Client: The target is a YCII-related domain-containing protein from Burkholderiales: MTITYYLLRTENAAVGDGPYFGNDGQGEVTLSATPSEAQRFATLEAAEDQAKLLHEKFGKVEIEVRNTAAS

The starting design is an 88-residue minibinder: NNNASSGVRVSPRAFARHKRRVLEDLRRRLREAGPDARAVRREIRRVRRNIREFLREVEASPERVRRNERTLGELRRIVREFERLLRQ

Predicted starting complex, target first:
Amino acid sequence: MTITYYLLRTENAAVGDGPYFGNDGQGEVTLSATPSEAQRFATLEAAEDQAKLLHEKFGKVEIEVRNTAAS
Amino acid sequence: NNNASSGVRVSPRAFARHKRRVLEDLRRRLREAGPDARAVRREIRRVRRNIREFLREVEASPERVRRNERTLGELRRIVREFERLLRQ
Repeated sequence: MTITYYLLRTENAAVGDGPYFGNDGQGEVTLSATPSEAQRFATLEAAEDQAKLLHEKFGKVEIEVRNTAAS
Repeated sequence: NNNASSGVRVSPRAFARHKRRVLEDLRRRLREAGPDARAVRREIRRVRRNIREFLREVEASPERVRRNERTLGELRRIVREFERLLRQ
């Protein structure tokens, strides 16, 4: 059984400071190099909505599709 | 919906780290630009404006200012670096 979820990342991920968008303990969006710390979105629509909000500050935001086995 | 311009709060540290990398990339691109230097300068101005807007957003919140004094200093330094690039 496979669960699909979505991560958000900066277009310039190769730049090295952790491309993945997550949340810190202050309710602020942050960046992490570790995909497991990234905010997970259950639907493409939710990911797209957040990417639009982040665009103003970060420019283009990419959506990365992930699949994992339910455990 | 009404949160389009300010609906998500971004960590100043994450924003600054990202913009430092953008500065490094644009500095390199300006050196390499040749006939495309005008486009690179236009992008530098856009990013500088974006940083200034973010500084105003954070500075409107005393709590965020207190937590982020060092990072705000770094962002102001990044803006000055962009200004230097535009003077070349």

How does it sit?

Consultant: All structures and effects here are computed predictions, and real binding may differ. The binder's opening loop runs along a target strand, with Arg9 and Ser11 hydrogen bonding to the backbone of target Val29. Its first helix places Ala14 against target Thr30 and Leu31. Binder Val10, Phe15, His18 and Phe54 gather around Lys57 and Phe58 on a target helix. Salt bridges join binder Glu57 to target Lys57, and binder Arg9 and Arg64 to target Glu28.

Client: Taking this as the parent, and writing mutations in binder positions, does Val10Leu/Asn50Val/Glu57Leu strengthen binding?

Consultant: No, predicted binding is far weaker, and the design has no reliable placement. In the parent, all three residues meet the target helix at Glu56, Lys57 or Phe58. Leucine cannot keep binder Glu57's salt bridge, but the mutations cannot be judged separately.

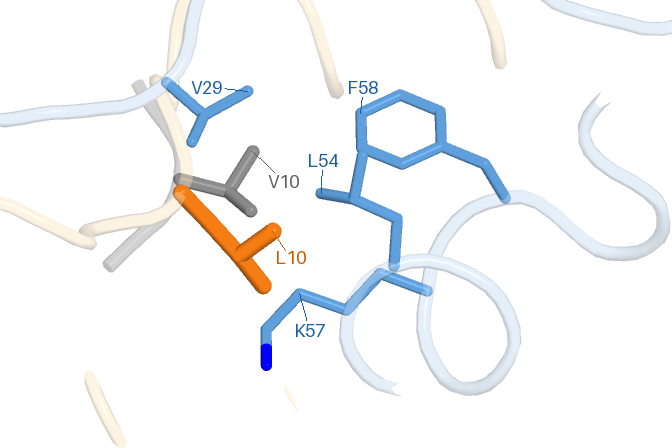
Val10Leu overlaid on the parent's pose near target Val29, Leu54, Lys57 and Phe58, with the old side chain gray, the new one orange and target residues blue. Only one of the repeated predictions is pictured each time, with dashes for its possible hydrogen bonds; the description keeps to bonds found in a majority of the models.

Client: True or false: Asn1Gln/Asn50Leu/Phe82Leu binds less tightly than the parent.

Consultant: False; predicted binding is roughly equal, and the parent stays. Binder position 50, in the second helix, trades a hydrogen bond to target Glu56's backbone for nonpolar contact with target Lys57, perhaps an even exchange. The other two positions make no lasting target contact.

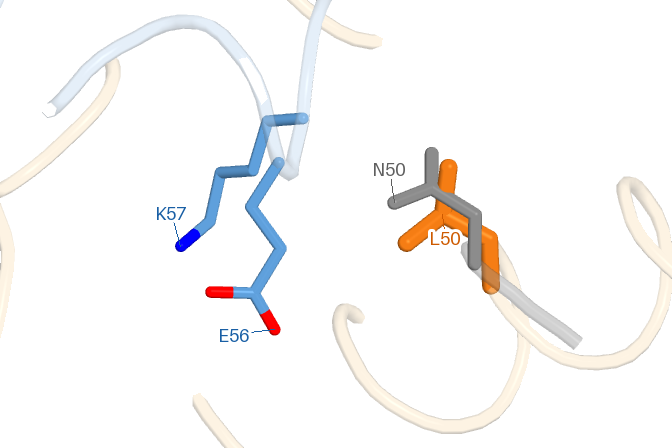
Asn50Leu beside target Glu56 and Lys57.

Client: Would you expect Val10Met/Ser11Lys/Arg21Val to destabilise the complex?

Consultant: Yes, it is likely much less stable. Binder Met10 reaches target Val29, Lys11 adds a salt bridge to target Asp24, and Val21 touches target Ala14 in place of Asp17. But binder Ala14 leaves target Thr30 and Leu31, suggesting that the longer loop side chains dislodge the first helix.

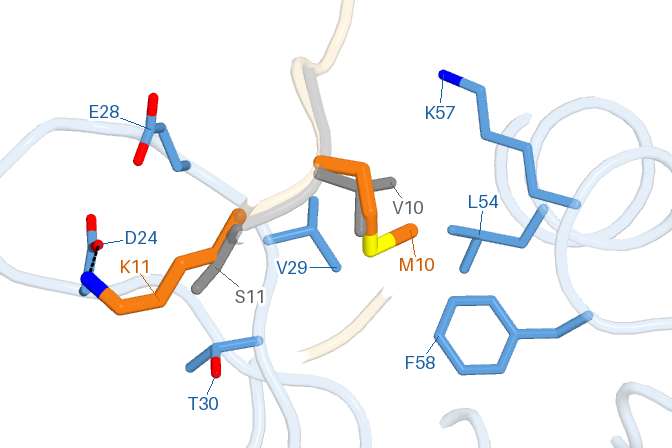
Val10Met and Ser11Lys among target Asp24, Glu28, Val29, Thr30, Lys57 and Phe58.

Client: Does Ser5Gln/Arg17Val/His18Arg tighten binding?

Consultant: No, it is predicted to become far weaker. Binder His18 rests against target Phe58, whereas arginine turns toward target Gly16 and Asp17. Binder Lys19 and Asn50 also lose their hydrogen bonds to the target helix, while Gln5 and Val17 make no lasting contact. Losing the histidine is a plausible cause, though not isolated.

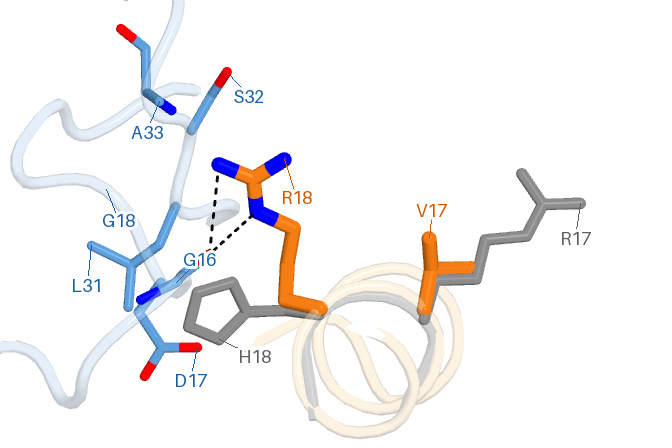
His18Arg and Arg17Val near target Gly16, Asp17 and Leu31, with the old binder overlaid on the new pose.

Client: True or false: Ala4Thr/Arg9Phe/His18Arg loosens the parent's hold.

Consultant: True; the predicted hold is far looser, with no dependable pose. Phenylalanine cannot replace binder Arg9's salt bridge to target Glu28, and the histidine beside target Phe58 is gone again. Either could matter more than position 4, which is off the interface.

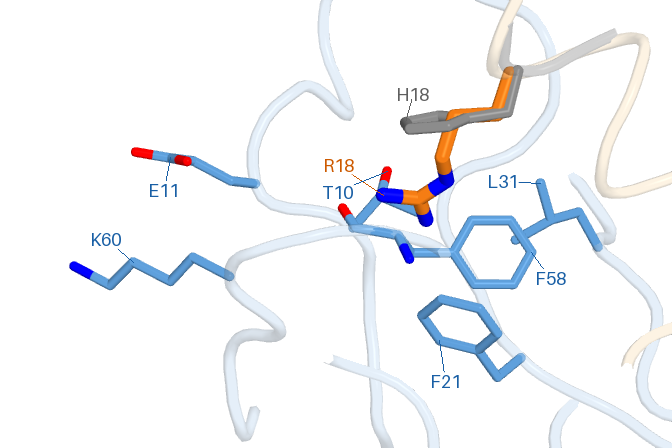
His18Arg overlaid on the parent's pose near target Thr10, Phe21, Leu31 and Phe58.

Client: Would Phe15Arg destabilise the complex?

Consultant: Yes, severely: the prediction no longer settles on an arrangement. Binder Phe15 lies against target Lys57, whose long hydrocarbon stem suits a nonpolar neighbour. Arginine probably spoils that fit and brings positive charges together.

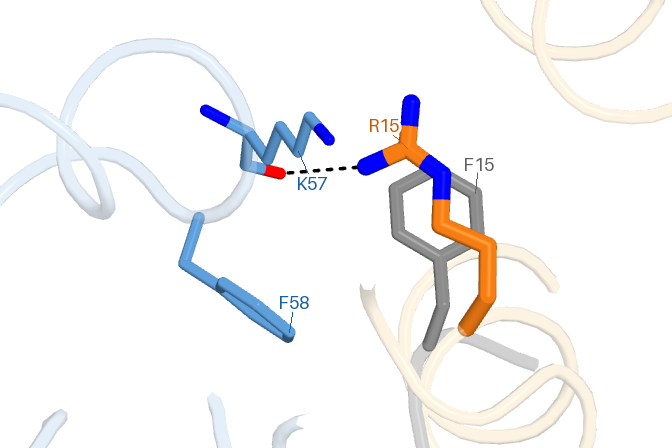
Phe15Arg beside target Lys57 and Phe58.

Client: Does Ala14Tyr/His18Arg/Arg64Met strengthen binding?

Consultant: No, expected binding falls sharply, and the pose is uncertain. Tyrosine may be too large for binder Ala14's place against target Thr30 and Leu31. The design also gives up His18 and the salt bridge from Arg64, in the third helix, to target Glu28, so the cause is unresolved.

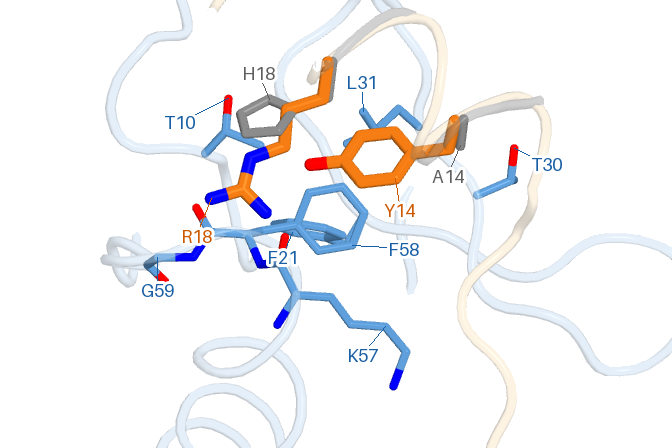
Ala14Tyr and His18Arg overlaid on the parent's pose near target Thr10, Thr30, Leu31 and Phe58.

Client: True or false: Ala4Asn/Val10Phe/Ala14Ile binds less tightly than the parent.

Consultant: True, it is predicted to bind less tightly. Binder Phe10 adds contact with target Val29 and Leu54, and Ile14 with target Val29 and Phe58. However, binder Asn50, Phe54 and Glu57 lose their hold on target Glu56 and Lys57. Extra bulk on one side seems to lever the second helix away.

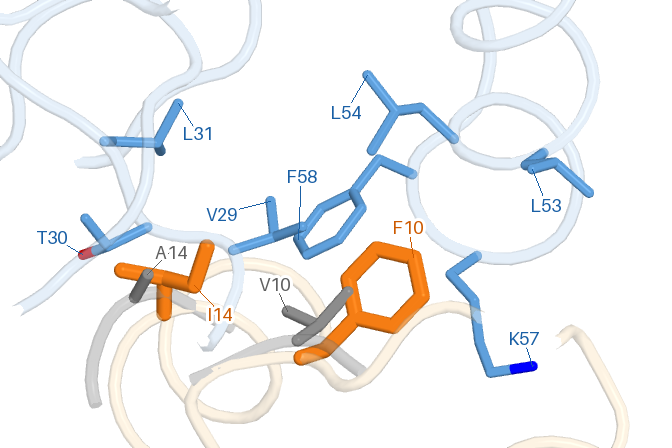
Val10Phe and Ala14Ile among target Val29, Thr30, Leu31, Leu54, Lys57 and Phe58.

Client: Would you expect Arg21Glu to destabilise the complex?

Consultant: No, stability likely stays the same, so the parent is kept. Binder position 21, in the first helix, loses contact with target Asp17, while binder His18 gains a hydrogen bond to target Phe58's backbone. Tolerating a charge reversal suggests that this arginine contributes little.

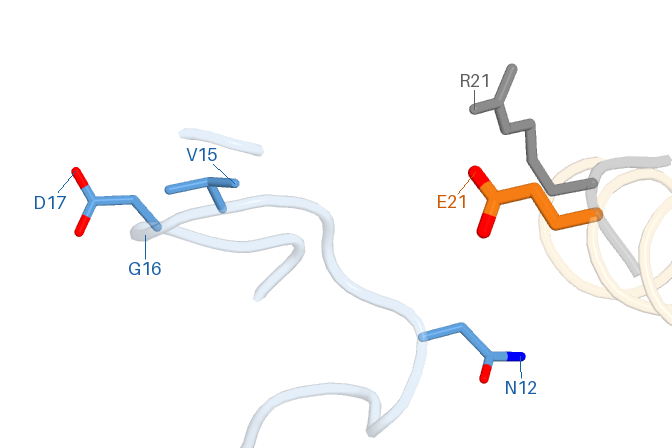
Arg21Glu near target Asn12, Val15, Gly16 and Asp17.

Client: Does Ser11Ala/Arg21Ala/Ala39Gly strengthen binding?

Consultant: Yes, predicted binding is stronger, and this becomes the parent. Binder Ala11 loses contact with target Thr30 but keeps the backbone bond to Val29. Binder Ala21 meets target Ala14 in place of Asp17, His18 gains target Thr10, and Gly39 is off the interface. Smaller side chains may allow closer seating, though no single mutation can be credited.

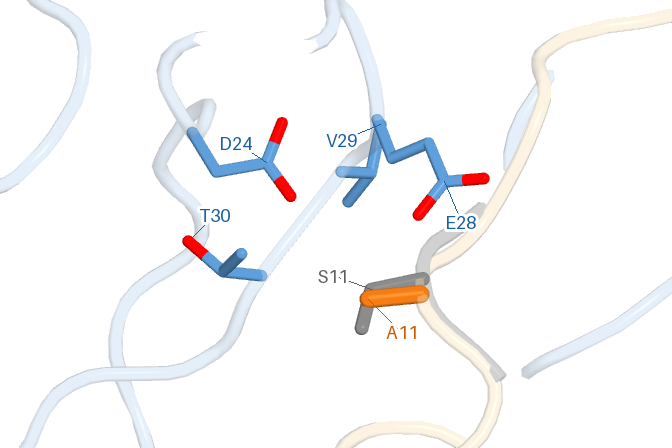
Ser11Ala near target Asp24, Glu28, Val29 and Thr30.

Client: True or false: Ala11Ser/Glu57Asp/Arg64Met binds less tightly than this new parent.

Consultant: True, modelled binding is weaker. Serine keeps the backbone bond to target Val29. But binder Asp57, shorter than glutamate, no longer pairs with target Lys57, and uncharged Met64 only grazes target Glu28. The lost salt bridges are the likeliest explanation.

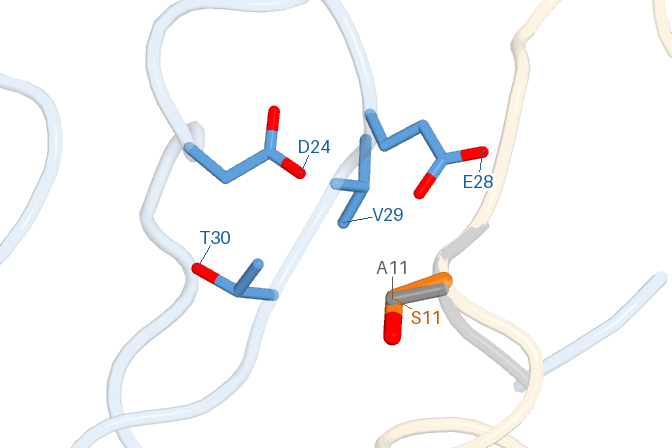
Ala11Ser near target Asp24, Glu28, Val29 and Thr30.

Client: Would Ala21His/Phe54Tyr/Arg67Ile destabilise the complex?

Consultant: Yes, it is likely far less stable, with no trustworthy pose. Histidine might crowd target Ala14, and tyrosine adds a hydroxyl where binder Phe54 meets target Lys57. Binder Arg67 only brushes target Gln26 and Glu28 in the parent. The contacts do not single out a cause.

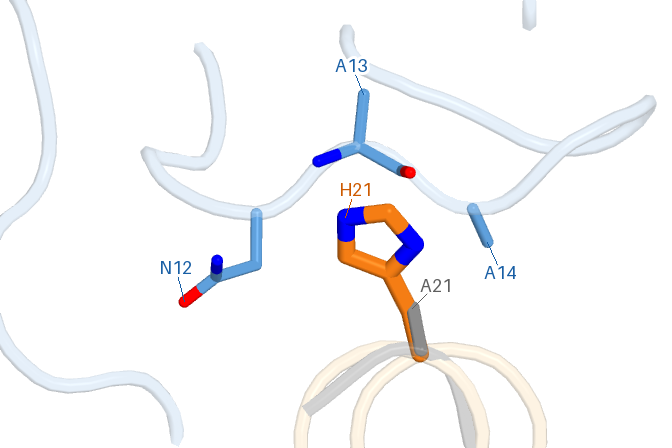
Ala21His overlaid on the parent's pose near target Asn12, Ala13 and Ala14.

Client: Does Arg9Lys/Phe15Trp/Glu57Tyr improve binding?

Consultant: No, predicted binding is much weaker, and the binder's position is unresolved. Lysine keeps the charge facing target Glu28 but changes its reach. Beside target Lys57, tryptophan adds bulk and tyrosine removes the salt bridge, so preserving one charge or an aromatic ring appears insufficient.

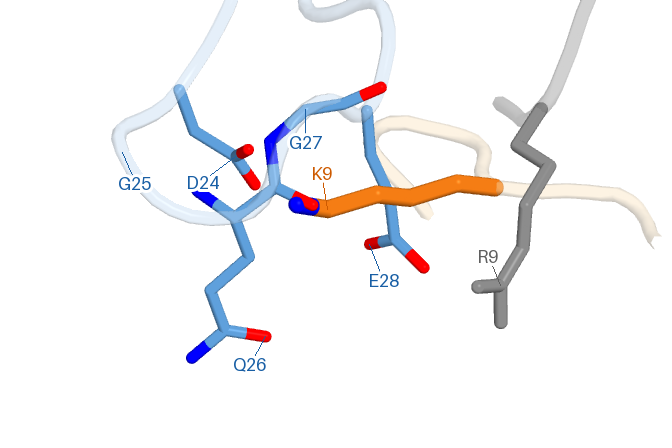
Arg9Lys overlaid on the parent's pose near target Asp24, Gln26 and Glu28.

Client: True or false: Ala11Gln binds less tightly than the parent.

Consultant: False; expected binding is about equal, and alanine stays. Glutamine keeps the backbone bond to target Val29, hydrogen bonds to target Asp24 and touches Glu28 and Thr30. Those additions may only repay the cost of immobilising and dehydrating a flexible polar side chain.

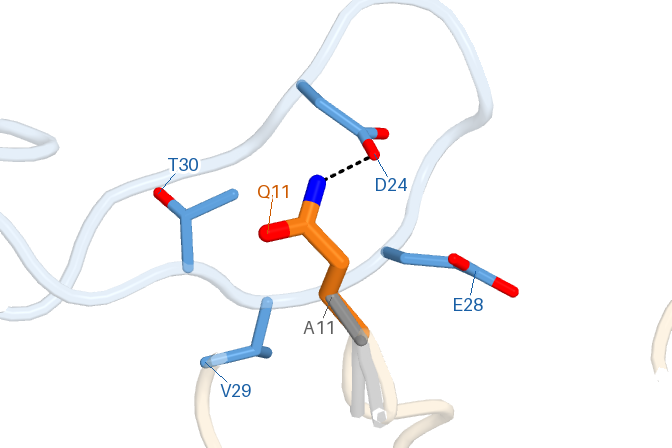
Ala11Gln near target Asp24, Glu28, Val29 and Thr30.

Client: Would you expect Arg49Asp to destabilise the complex?

Consultant: No, stability is likely unchanged, and the parent stands. Neither residue at this second-helix position engages the target. Elsewhere, binder Arg17 loses a salt bridge it makes to target Asp17 in the parent, hinting that this pairing is dispensable.

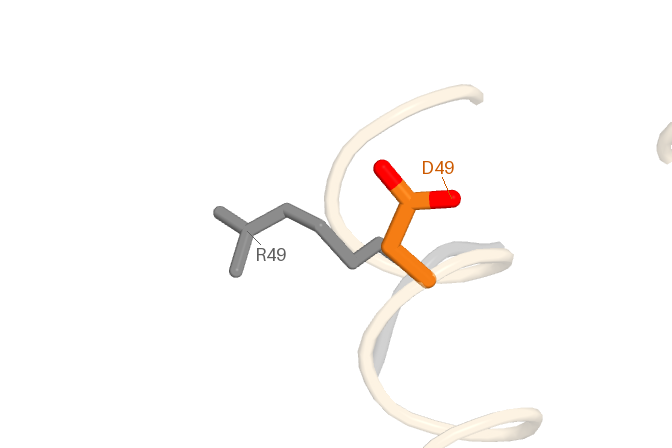
Arg49Asp, with no target residue close enough to draw.

Client: Does Arg17Ala strengthen binding?

Consultant: Yes, predicted binding strengthens, making this the parent. Alanine gives up the salt bridge but still touches target Asp17, and its backbone hydrogen bonds to target Ala14. Binder His18 now hydrogen bonds to target Thr10 and the backbones of Asn12 and Phe58. A small, helix-friendly residue probably lets the target loop nestle closer. The earlier valine here came with His18Arg, so it was no clean comparison.

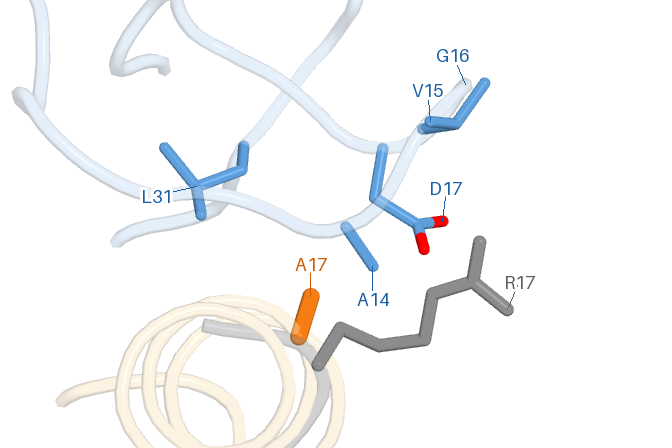
Arg17Ala beside target Ala14, Val15, Gly16, Asp17 and Leu31.

Client: True or false: Ala14Met/His18Ile/Val22Leu binds less tightly than that design.

Consultant: True; predicted binding is far weaker, without a credible pose. Isoleucine cannot make binder His18's side-chain hydrogen bonds. Methionine adds bulk against target Thr30 and Leu31, as leucine does against target Asn12. Lost bonds and crowding could both contribute.

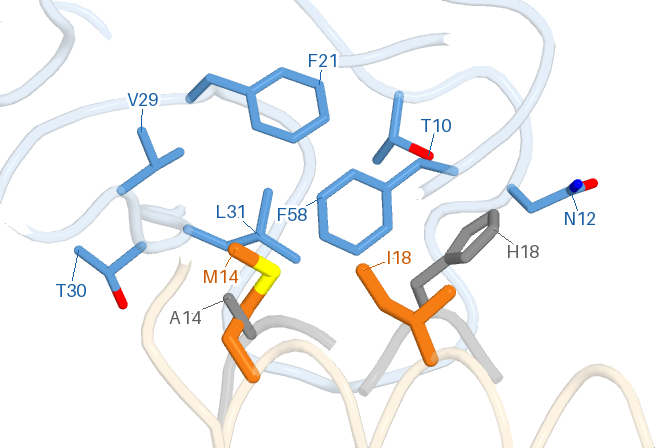
His18Ile and Ala14Met among target Thr10, Asn12, Thr30, Leu31 and Phe58.

Client: Would Phe15Met/Asp36Asn/Asn50Val destabilise the complex?

Consultant: No, the complex is likely stabilised, and this becomes the parent. Binder Met15 keeps the contact with target Lys57, and Val50 joins it, surrendering the hydrogen bond to target Glu56. Binder Arg13 gains a salt bridge to target Asp17, Arg67 loses one to target Glu28, and Asn36 is off the interface. A better nonpolar fit around the lysine may help, but Val50 also appeared in a much weaker design and cannot take the credit alone.

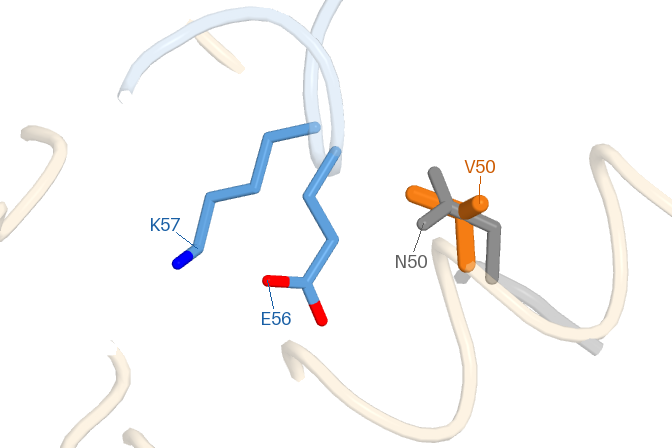
Asn50Val beside target Glu56 and Lys57.

Client: Does Ala14Pro strengthen binding?

Consultant: No, predicted binding is far weaker. Proline still touches target Thr30 and Leu31, so the contacts do not explain the drop. Its rigid ring and missing backbone amide hydrogen may strain the binder's first helix.

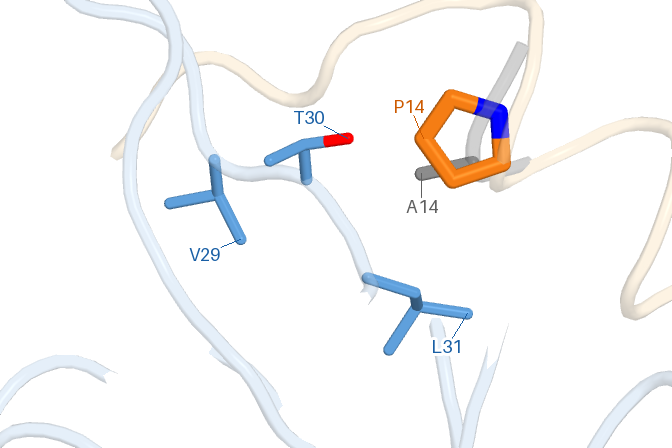
Ala14Pro beside target Val29, Thr30 and Leu31.

Client: Which design is best overall?

Consultant: The one carrying Ser11Ala/Phe15Met/Arg17Ala/Arg21Ala/Asp36Asn/Ala39Gly/Asn50Val. It has a confidently modelled interface and far stronger predicted binding than the start: NNNASSGVRVAPRAMAAHKRAVLEDLRRRLREAGPNARGVRREIRRVRRVIREFLREVEASPERVRRNERTLGELRRIVREFERLLRQ

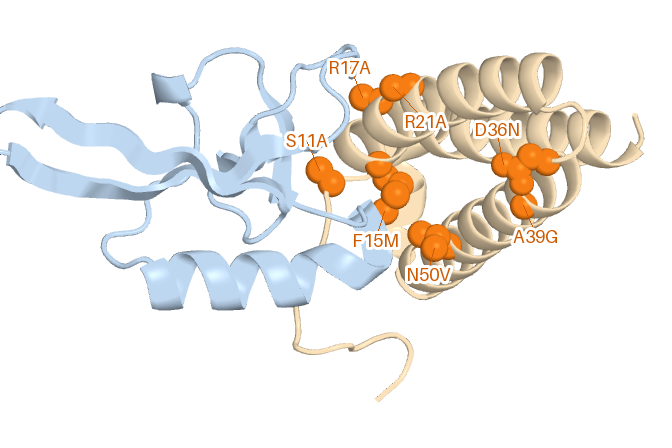
The final complex, with the target pale blue, the binder pale orange and side chains that differ from the start as orange spheres.

Client: What does this target want from a binder?

Consultant: The predictions favor a loop whose backbone pairs with target Val29 through binder positions 9 and 11, with Arg9 and Arg64 facing target Glu28. Around target Lys57, they favor nonpolar side chains at binder positions 10, 15, 50 and 54, with Glu57 supplying the opposite charge. They favor His18 between target Thr10 and Phe58, and alanine at binder positions 14, 17 and 21, where the first helix meets the target's strand and loop.

They argue against arginine at 15 and proline at 14. Designs that enlarge Val10 or Ala14, or replace Arg9, His18, Glu57 or Arg64, also fare worse, although those mutations always come in combination. Here a close fit appears to matter more than added contacts.